Scientist: A tryptophan sits on a helix at this site, among leucines and charged side chains. The target is an inner membrane protein from Actinomycetaceae: MTPTMLPAYSSAQTVGGLVNPGTVEAAGLLAGGMSVRAVNDRLVADNLTRTQSSQNRRRLATTTTRHLSHLGPDALAHVAQARPGFELLLWLAIVSEARLFADCARDAVWEALVLAERPFRVADFDEFWRLKALTEPSLAALSAANRKRQRSVFLRCLREAGFIDGAGAPLPLLVPPSVARLVNGAPEPWGWPLREAFPVPQAQFDVLDGEALEQYRMRRSG

The starting design is a 64-residue helical minibinder: SVKRTTDNFIFYAKMKKREIDELIDRIKNSDSKEFTPDLKIELLYHISRLIIQYVKYLIKIKKM

Modelled complex:
Amino acid sequence: MTPTMLPAYSSAQTVGGLVNPGTVEAAGLLAGGMSVRAVNDRLVADNLTRTQSSQNRRRLATTTTRHLSHLGPDALAHVAQARPGFELLLWLAIVSEARLFADCARDAVWEALVLAERPFRVADFDEFWRLKALTEPSLAALSAANRKRQRSVFLRCLREAGFIDGAGAPLPLLVPPSVARLVNGAPEPWGWPLREAFPVPQAQFDVLDGEALEQYRMRRSG
Amino acid sequence: SVKRTTDNFIFYAKMKKREIDELIDRIKNSDSKEFTPDLKIELLYHISRLIIQYVKYLIKIKKM
Repeated sequence: MTPTMLPAYSSAQTVGGLVNPGTVEAAGLLAGGMSVRAVNDRLVADNLTRTQSSQNRRRLATTTTRHLSHLGPDALAHVAQARPGFELLLWLAIVSEARLFADCARDAVWEALVLAERPFRVADFDEFWRLKALTEPSLAALSAANRKRQRSVFLRCLREAGFIDGAGAPLPLLVPPSVARLVNGAPEPWGWPLREAFPVPQAQFDVLDGEALEQYRMRRSG
Repeated sequence: SVKRTTDNFIFYAKMKKREIDELIDRIKNSDSKEFTPDLKIELLYHISRLIIQYVKYLIKIKKM
């Protein structure tokens, strides 16, 4: 049966973007074994977010470390080295935490960018929100100000991930095979594979895993 | 390519069917206080739009 007890939509995605100042450094600290709290404190203490407001500095550090906490060791190492496609692993991180972002990407952004090949803009996010609010009381209860802040973060994250340009138009994005493997291996917090929250042709995620790749190489060398 | 286009249509249809099924289940399983009659009408209108898109893409898939 379909899972019916998903968590309420969060009101928390209101600051920052996908690749915040200090994100790569924070991923390295986490990969090295530092706790999320210690990394958060380090970001604030060293002002790696480059913010003047101490409150905004703490909020951005908290958001950054919270997102990164969803990534496993190999994904964290990939981000820490800024390897090709690391922005997509940060997208994986945010859609692992933010059910609203995951649903919007899968249901609305994918349709616009991949199927219709049209821009995804402010009005498209607002329509998705309106329709979801019909059956999600926690979303219906959120203020217009909260919606506009989350909308701003969402669109910024789409741009930074490389899915859209500044006008919201789809960009030709290729998912590196190593990134696709990490996405395919991620937990399914919402009951569906998070590759579906990547608004790209889904066939890009049809990659050989390490064991299958080894079998493929053995057959070719024989 | 035709294969990539077909795969995209299949994925879209799958997602629309899932969305339709979830909304229908929400309406069927609601008590009388959860959804007002006006809300149920709006949800049924939304479901109708989803069904049209779903069938449209099933037709496209079959033509390929």

How does it sit?

Colleague: Its first helix lies across that tryptophan, the target's Trp110, and its second reaches Leu131, Leu134 and Thr135. Every residue we number above 100 is the target's, and the rest are the binder's. All structures and binding effects here are computed, not measured.

Scientist: Each variant builds on the best design so far, the reference. Take Arg26Lys/Phe35Gln. Arg26 lies against Thr135 and hydrogen-bonds to its backbone, while Phe35 grazes Leu134 and Thr135. Would this variant be predicted to bind less well?

Colleague: No, far better, and it becomes the reference. Lys26 has no steady contact, but Gln35 takes up a hydrogen bond to the Thr135 backbone. The binder shifts: Lys16 trades Glu111 for Asp107, Glu19 pairs with Lys132, Asn8 meets Val114, and Lys14 loses Glu196. The new seating may explain the gain, though neither swap can be credited alone.

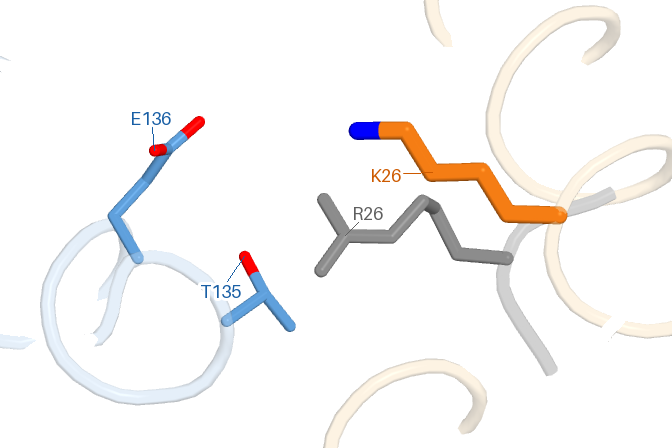
Arg26Lys near Thr135 and Glu136, with the old side chain gray, the new one orange and target residues blue. Dashes in these pictures mark polar contacts in a single prediction; the text goes by what most predictions agree on, which may be fewer bonds.

Scientist: In Phe9Leu/Glu42Leu, Phe9 only brushes Leu115, while Glu42 touches Leu131, hydrogen-bonds to Thr135 and forms a salt bridge with Lys132. Is affinity expected to increase?

Colleague: No, a decrease is expected. Leu9 still brushes Leu115. Leu42 rests on Leu131 and Leu134 but cannot make the polar bonds, and the binder's Asp38 and Ile41 lose Leu134. Those losses may matter, but the change at position 9 could contribute too.

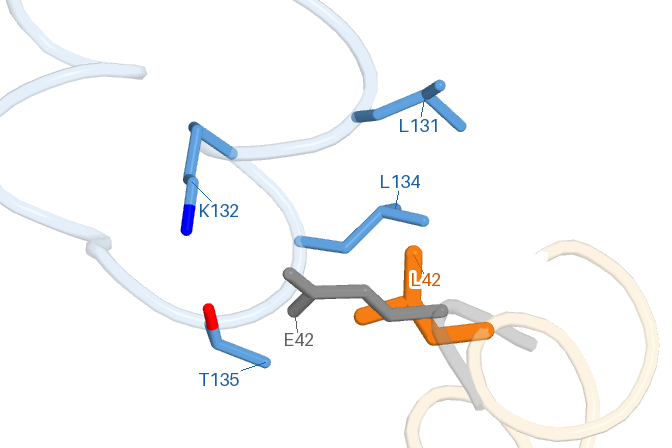
Glu42Leu with Leu131, Lys132, Leu134 and Thr135.

Scientist: Ile41 rests on Leu134, and Arg49 forms a salt bridge with Glu111, close to the like-charged Arg118. Briefly: Ile41Phe/Arg49Lys and predicted binding?

Colleague: Impairs it greatly. Phe41 reaches both Leu131 and Leu134, and Lys49 keeps the salt bridge, but the binder's Tyr12 loses its hydrogen bond to Glu111. The bulkier ring or the shorter cation may disturb the fit; the contacts don't settle which.

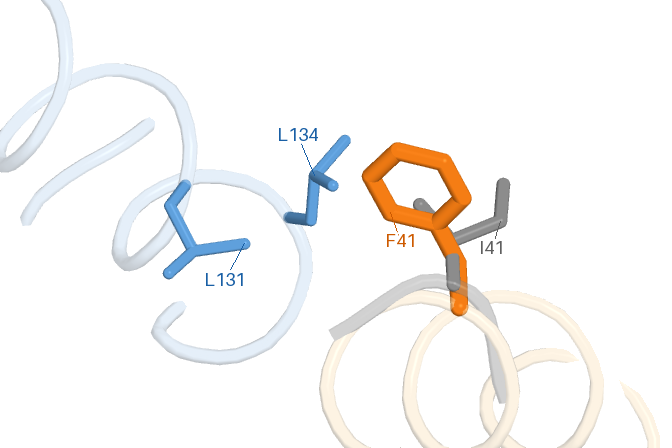
Ile41Phe beside Leu131 and Leu134.

Scientist: Glu42Lys/His46Leu reverses the charge facing Lys132 and replaces a histidine that lightly touches Asp107 and Leu131. Does predicted binding match, exceed or fall short of the reference?

Colleague: It roughly matches, so the reference stays. Lys42 has a like charge beside it in Lys132, yet keeps the Leu131 contact and the Thr135 hydrogen bond. Leu46 makes no steady contact, and Lys16 returns to Glu111. The salt bridge at 42 seems dispensable, at least in this pairing.

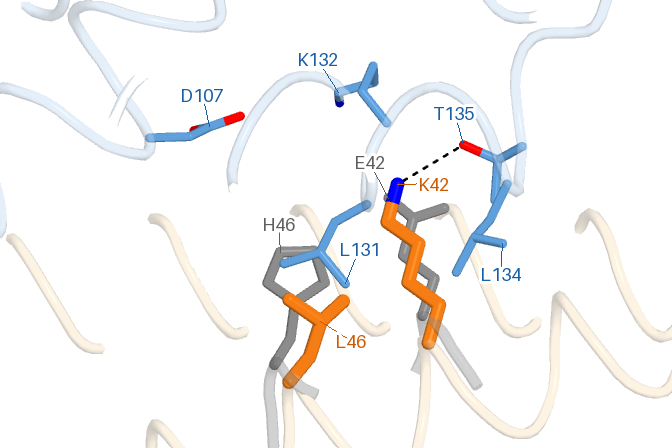
Glu42Lys/His46Leu amid Asp107, Leu131, Lys132, Leu134 and Thr135.

Scientist: Arg49Gln removes the charge that pairs with Glu111 and sits near Arg118. Is that favourable or unfavourable in the predictions?

Colleague: Unfavourable. Gln49 hardly reaches Glu111. Losing the salt bridge apparently outweighs any relief from repulsion by Arg118.

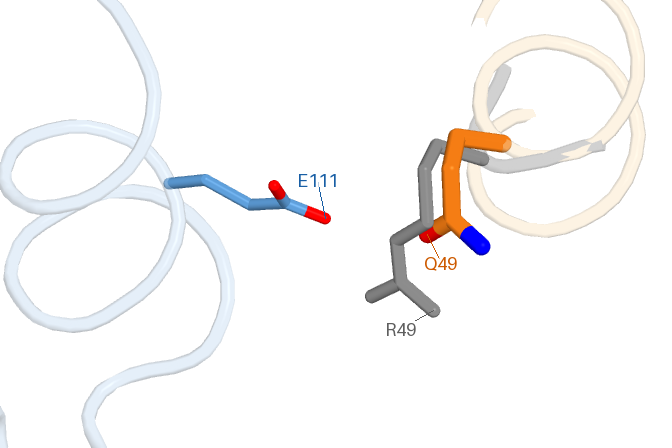
Arg49Gln facing Glu111.

Scientist: Leu39 sits against Thr135, and Gln53 against Leu115. How's modelled binding affected by Leu39Ala/Gln53Pro?

Colleague: Negatively, by a lot. Ala39 only skims Thr135, while Pro53 still touches Leu115. Alanine gives up packing, and proline lacks the backbone NH that a helix needs, so either could be responsible.

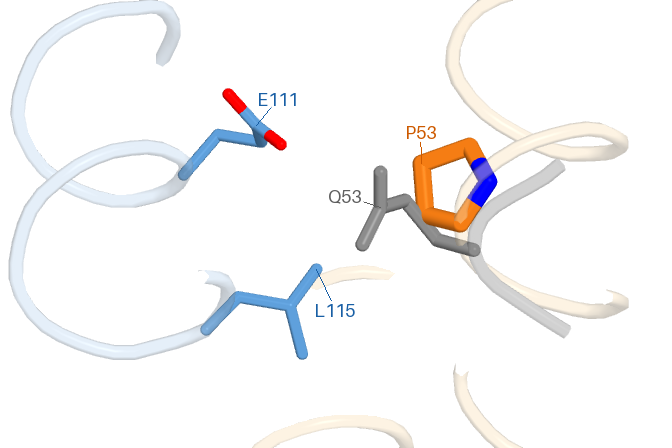
Gln53Pro near Glu111 and Leu115.

Scientist: Phe11 nestles against Trp110, Glu196 and Gln202, and Met15 against Arg106 and Glu196. Would Phe11Glu/Met15Glu be predicted to bind less well?

Colleague: Yes, far less well, and the binder can no longer be placed reliably. The pair removes an aromatic partner for Trp110 and puts two acids where they would face Glu196. Lost packing and repulsion are both plausible causes.

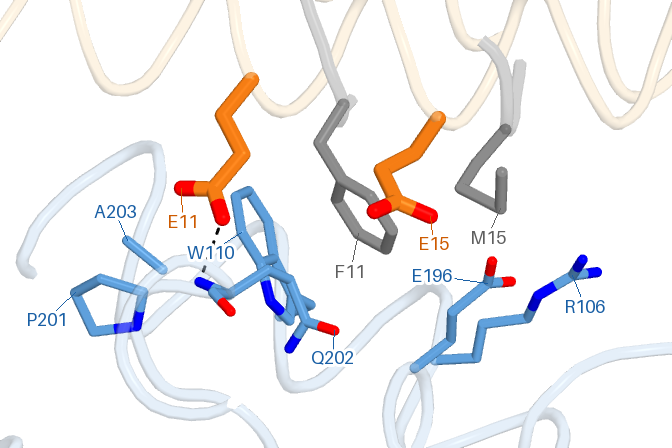
Phe11Glu/Met15Glu with Arg106, Trp110, Glu196, Pro201, Gln202 and Ala203.

Scientist: Glu19 has a salt bridge with Lys132. Is Glu19Gln expected to raise affinity?

Colleague: No, little change is expected, and it isn't kept. Gln19 hydrogen-bonds to Asp107 instead. With both a base and an acid nearby, a neutral amide can probably trade one polar partner for another at little cost.

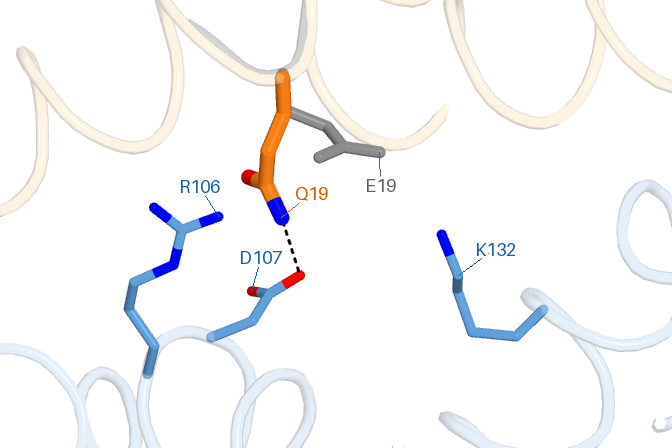
Glu19Gln among Arg106, Asp107 and Lys132.

Scientist: Leu39Thr changes only the leucine resting on Thr135. What does that do to predicted binding?

Colleague: Impairs it severely, leaving no trustworthy placement for the binder. Threonine is shorter, more polar and less suited to a helix. Together with the alanine variant, this suggests that position 39 needs leucine's nonpolar bulk.

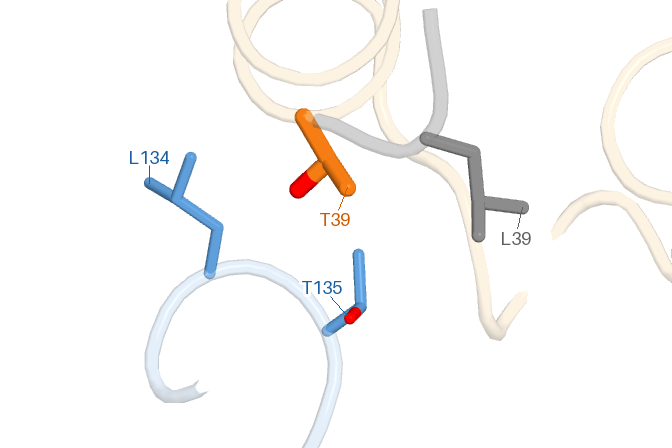
Leu39Thr, laid onto the reference's pose, beside Leu134 and Thr135.

Scientist: Arg49Tyr puts a ring in place of the arginine paired with Glu111. Is it predicted to retain, exceed or fall short of the reference's binding?

Colleague: It falls far short, and the arrangement of the complex becomes uncertain. Tyrosine cannot supply the salt bridge, and its rigid ring may fit poorly where a flexible chain lay.

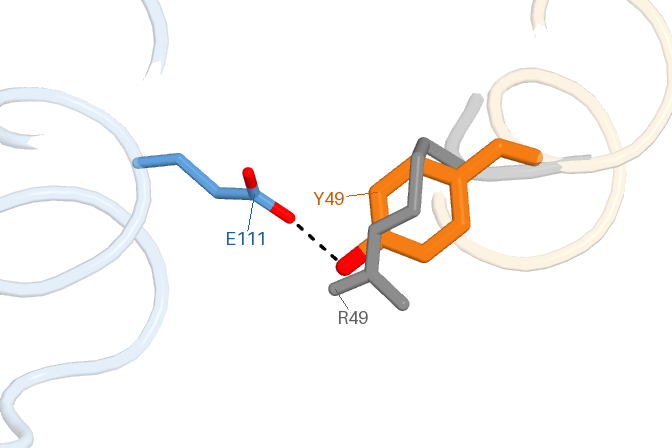
Arg49Tyr near Glu111.

Scientist: His46 makes only glancing contact with Asp107 and Leu131. Does His46Ile look favourable or unfavourable for computed binding?

Colleague: Unfavourable. Ile46 finds no lasting partner, Glu19 loses Lys132, and Ile41 loses Leu134. Leucine was tolerated here alongside Glu42Lys, so isoleucine's branching next to the backbone may be the trouble, though that comparison isn't clean.

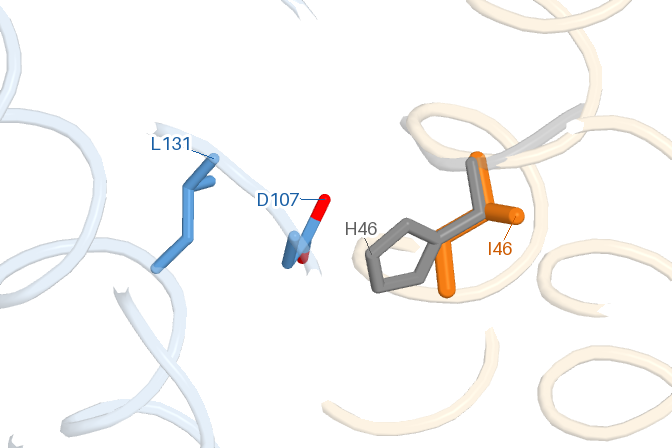
His46Ile with Asp107 and Leu131.

Scientist: Tyr12 lies over Glu111 and Leu115 and hydrogen-bonds to Glu111. How does Tyr12Ser affect predicted binding?

Colleague: Very negatively. Ser12 touches Trp110 and Leu115, but the contact with Glu111 is gone. Serine keeps a hydroxyl without the ring that holds it out and provides a broad packing surface, which probably explains the drop.

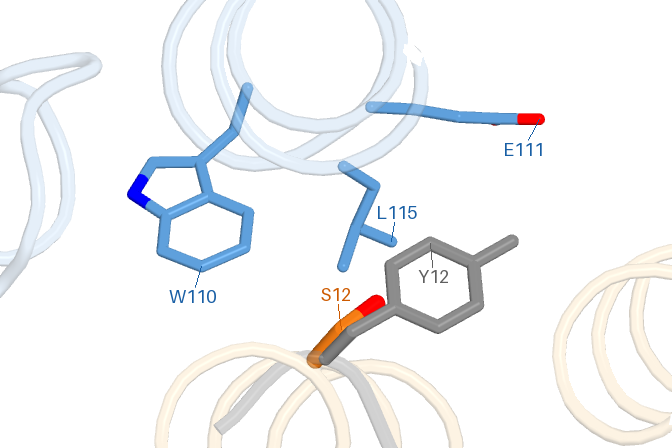
Tyr12Ser beside Trp110, Glu111 and Leu115.

Scientist: Phe9 just brushes Leu115. Would Phe9Tyr bind less well, going by the predictions?

Colleague: No, about as well, and the reference stands. Tyr9 has the same faint contact, and its added hydroxyl seems to find no partner on the target.

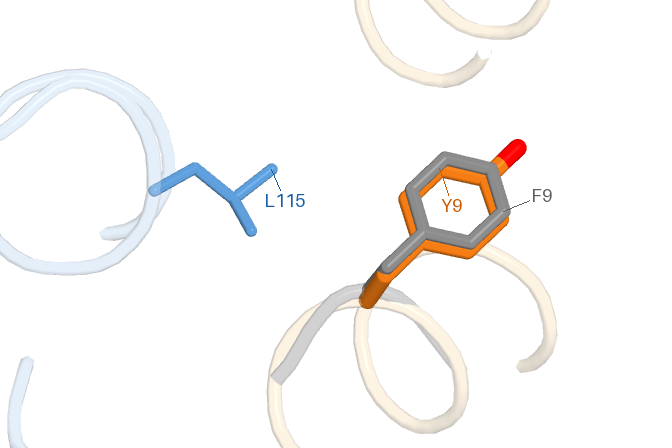
Phe9Tyr next to Leu115.

Scientist: Asp38Tyr/Arg49Met replaces the acid lying against Leu134 and the arginine paired with Glu111. Is an increase in affinity expected?

Colleague: No, a decrease. Tyr38 stays against Leu134, but Met49 scarcely meets Glu111. Tyr12 loses its hydrogen bond to that glutamate, although Gln53 gains one. The missing salt bridge is a likely cause, and it could mask any effect of Tyr38.

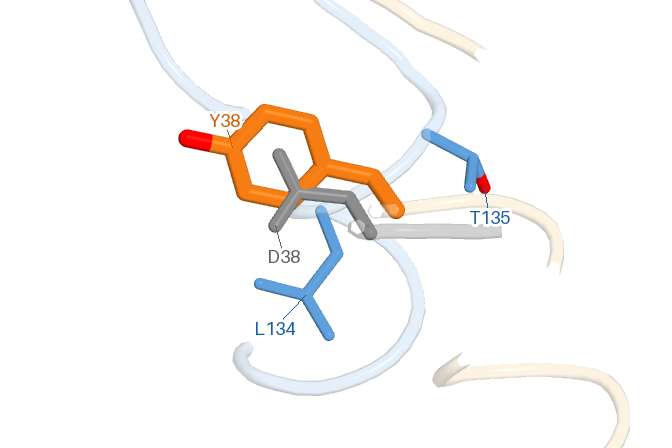
Asp38Tyr with Leu134 and Thr135.

Scientist: Glu42 bonds to Lys132 and Thr135, and Arg49 to Glu111. Briefly: Glu42Trp/Arg49Asn and modelled binding?

Colleague: Impairs it heavily. Trp42 spreads over Arg130, Leu131 and Leu134 without those polar bonds, and Asn49 has no steady contact. Tyr12's hydrogen bond and Ile41's contact with Leu134 also go. The larger nonpolar surface apparently cannot offset these losses, but the blame can't be divided.

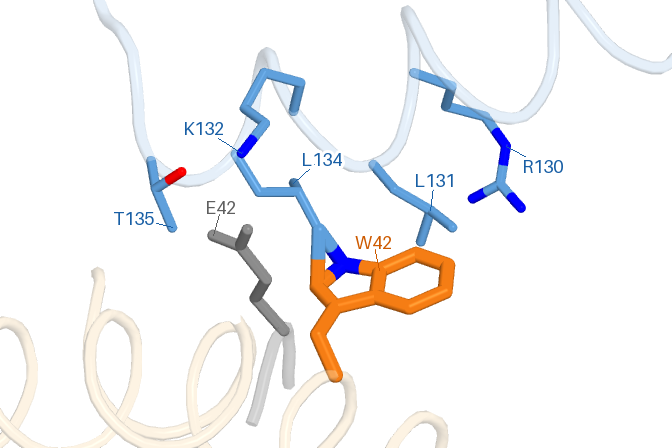
Glu42Trp amid Arg130, Leu131, Lys132, Leu134 and Thr135.

Scientist: Met15 touches Arg106 and Glu196. Would Met15Thr retain, exceed or fall short of the reference's predicted binding?

Colleague: It about retains it, and isn't carried forward. Thr15 keeps Arg106 and lets go of Glu196, while Glu19 gains a salt bridge with Arg106. Methionine's length appears unnecessary, which hints that the earlier double glutamate suffered from losing Phe11 or from the added charges.

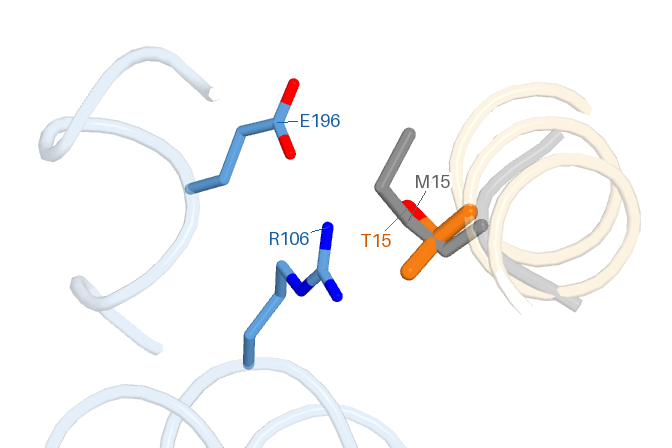
Met15Thr with Arg106 and Glu196.

Scientist: Asp38 lies against Leu134. Is Asp38Leu predicted to be favourable or unfavourable?

Colleague: Favourable, and this becomes the reference. Leu38 keeps the contact with Leu134, and Phe9 settles more firmly on Leu115. A nonpolar side chain probably suits the target's leucine better than a carboxylate, which pays a price for shedding water. Leucine also favours a helix more than aspartate does.

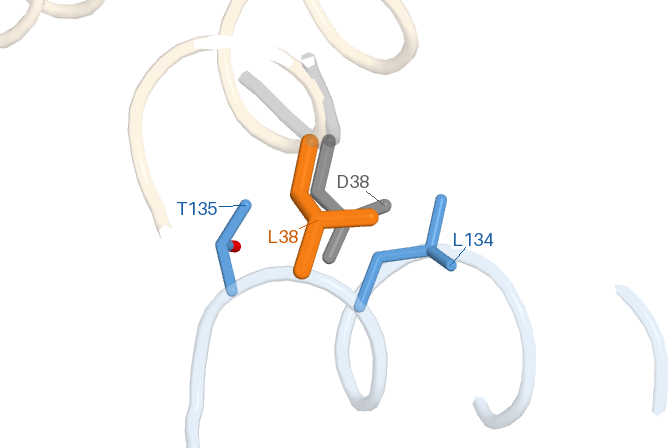
Asp38Leu beside Leu134 and Thr135.

Scientist: Arg18 forms a salt bridge with Glu196 near the like-charged Arg106, and Arg49 still pairs with Glu111. How's predicted binding affected by Arg18Tyr/Arg49Asn?

Colleague: Negatively, and strongly so. Tyr18 holds no steady contact. Asn49 hydrogen-bonds to Glu111, but Tyr12 loses its own bond there and Gln53 moves off that glutamate. Giving up both salt bridges is the likely cost, though Arg18's share is unknown.

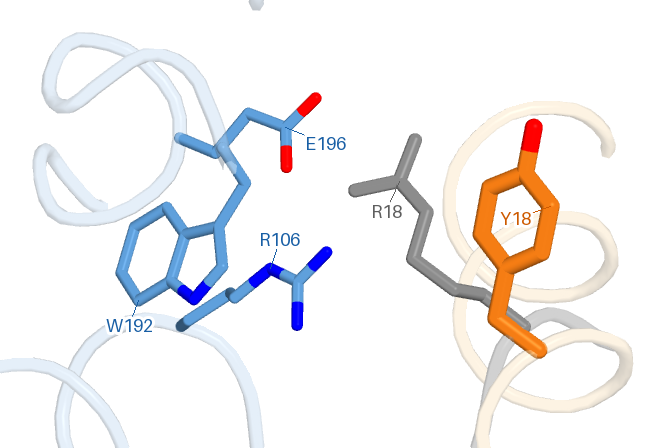
Arg18Tyr with Arg106, Trp192 and Glu196.

Scientist: Which design comes out best overall?

Colleague: The one carrying Arg26Lys/Phe35Gln/Asp38Leu, predicted to bind far better than the start, with a confidently modelled interface: SVKRTTDNFIFYAKMKKREIDELIDKIKNSDSKEQTPLLKIELLYHISRLIIQYVKYLIKIKKM

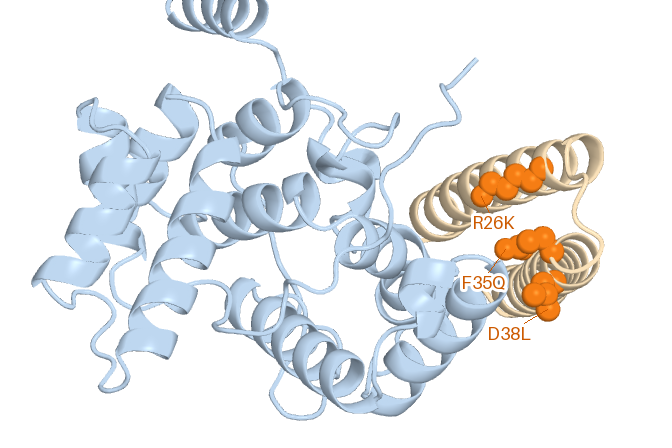
The final complex, target pale blue and binder pale orange, with side chains that differ from the start as orange spheres.

Scientist: So what does this target want from a binder?

Colleague: On the first helix, the predictions favour aromatic rings: Tyr12 to cover Leu115 and hydrogen-bond to Glu111, and probably Phe11 against Trp110, though that was only changed in a pair. On the second, they favour leucines at 38 and 39, against Leu134 and Thr135, and arginine at 49 facing Glu111. Every variant replacing that arginine fares worse, even the one with lysine, although that also carries another swap.

Position 42 seems to prefer a long polar side chain that can hydrogen-bond to Thr135, and Lys26 and Gln35 are best kept together. The best model also has salt bridges from Lys16 to Asp107, Arg18 to Glu196 and Lys60 to Glu117, plus a hydrogen bond from Tyr45 to Glu127, none tested alone. There is room for tyrosine at 9, threonine at 15 or glutamine at 19.

The predictions argue against shrinking Tyr12 or Leu39 and against isoleucine at 46. Less certainly, they argue against acids facing Glu196, large rings at 41 or 42, and proline inside the second helix.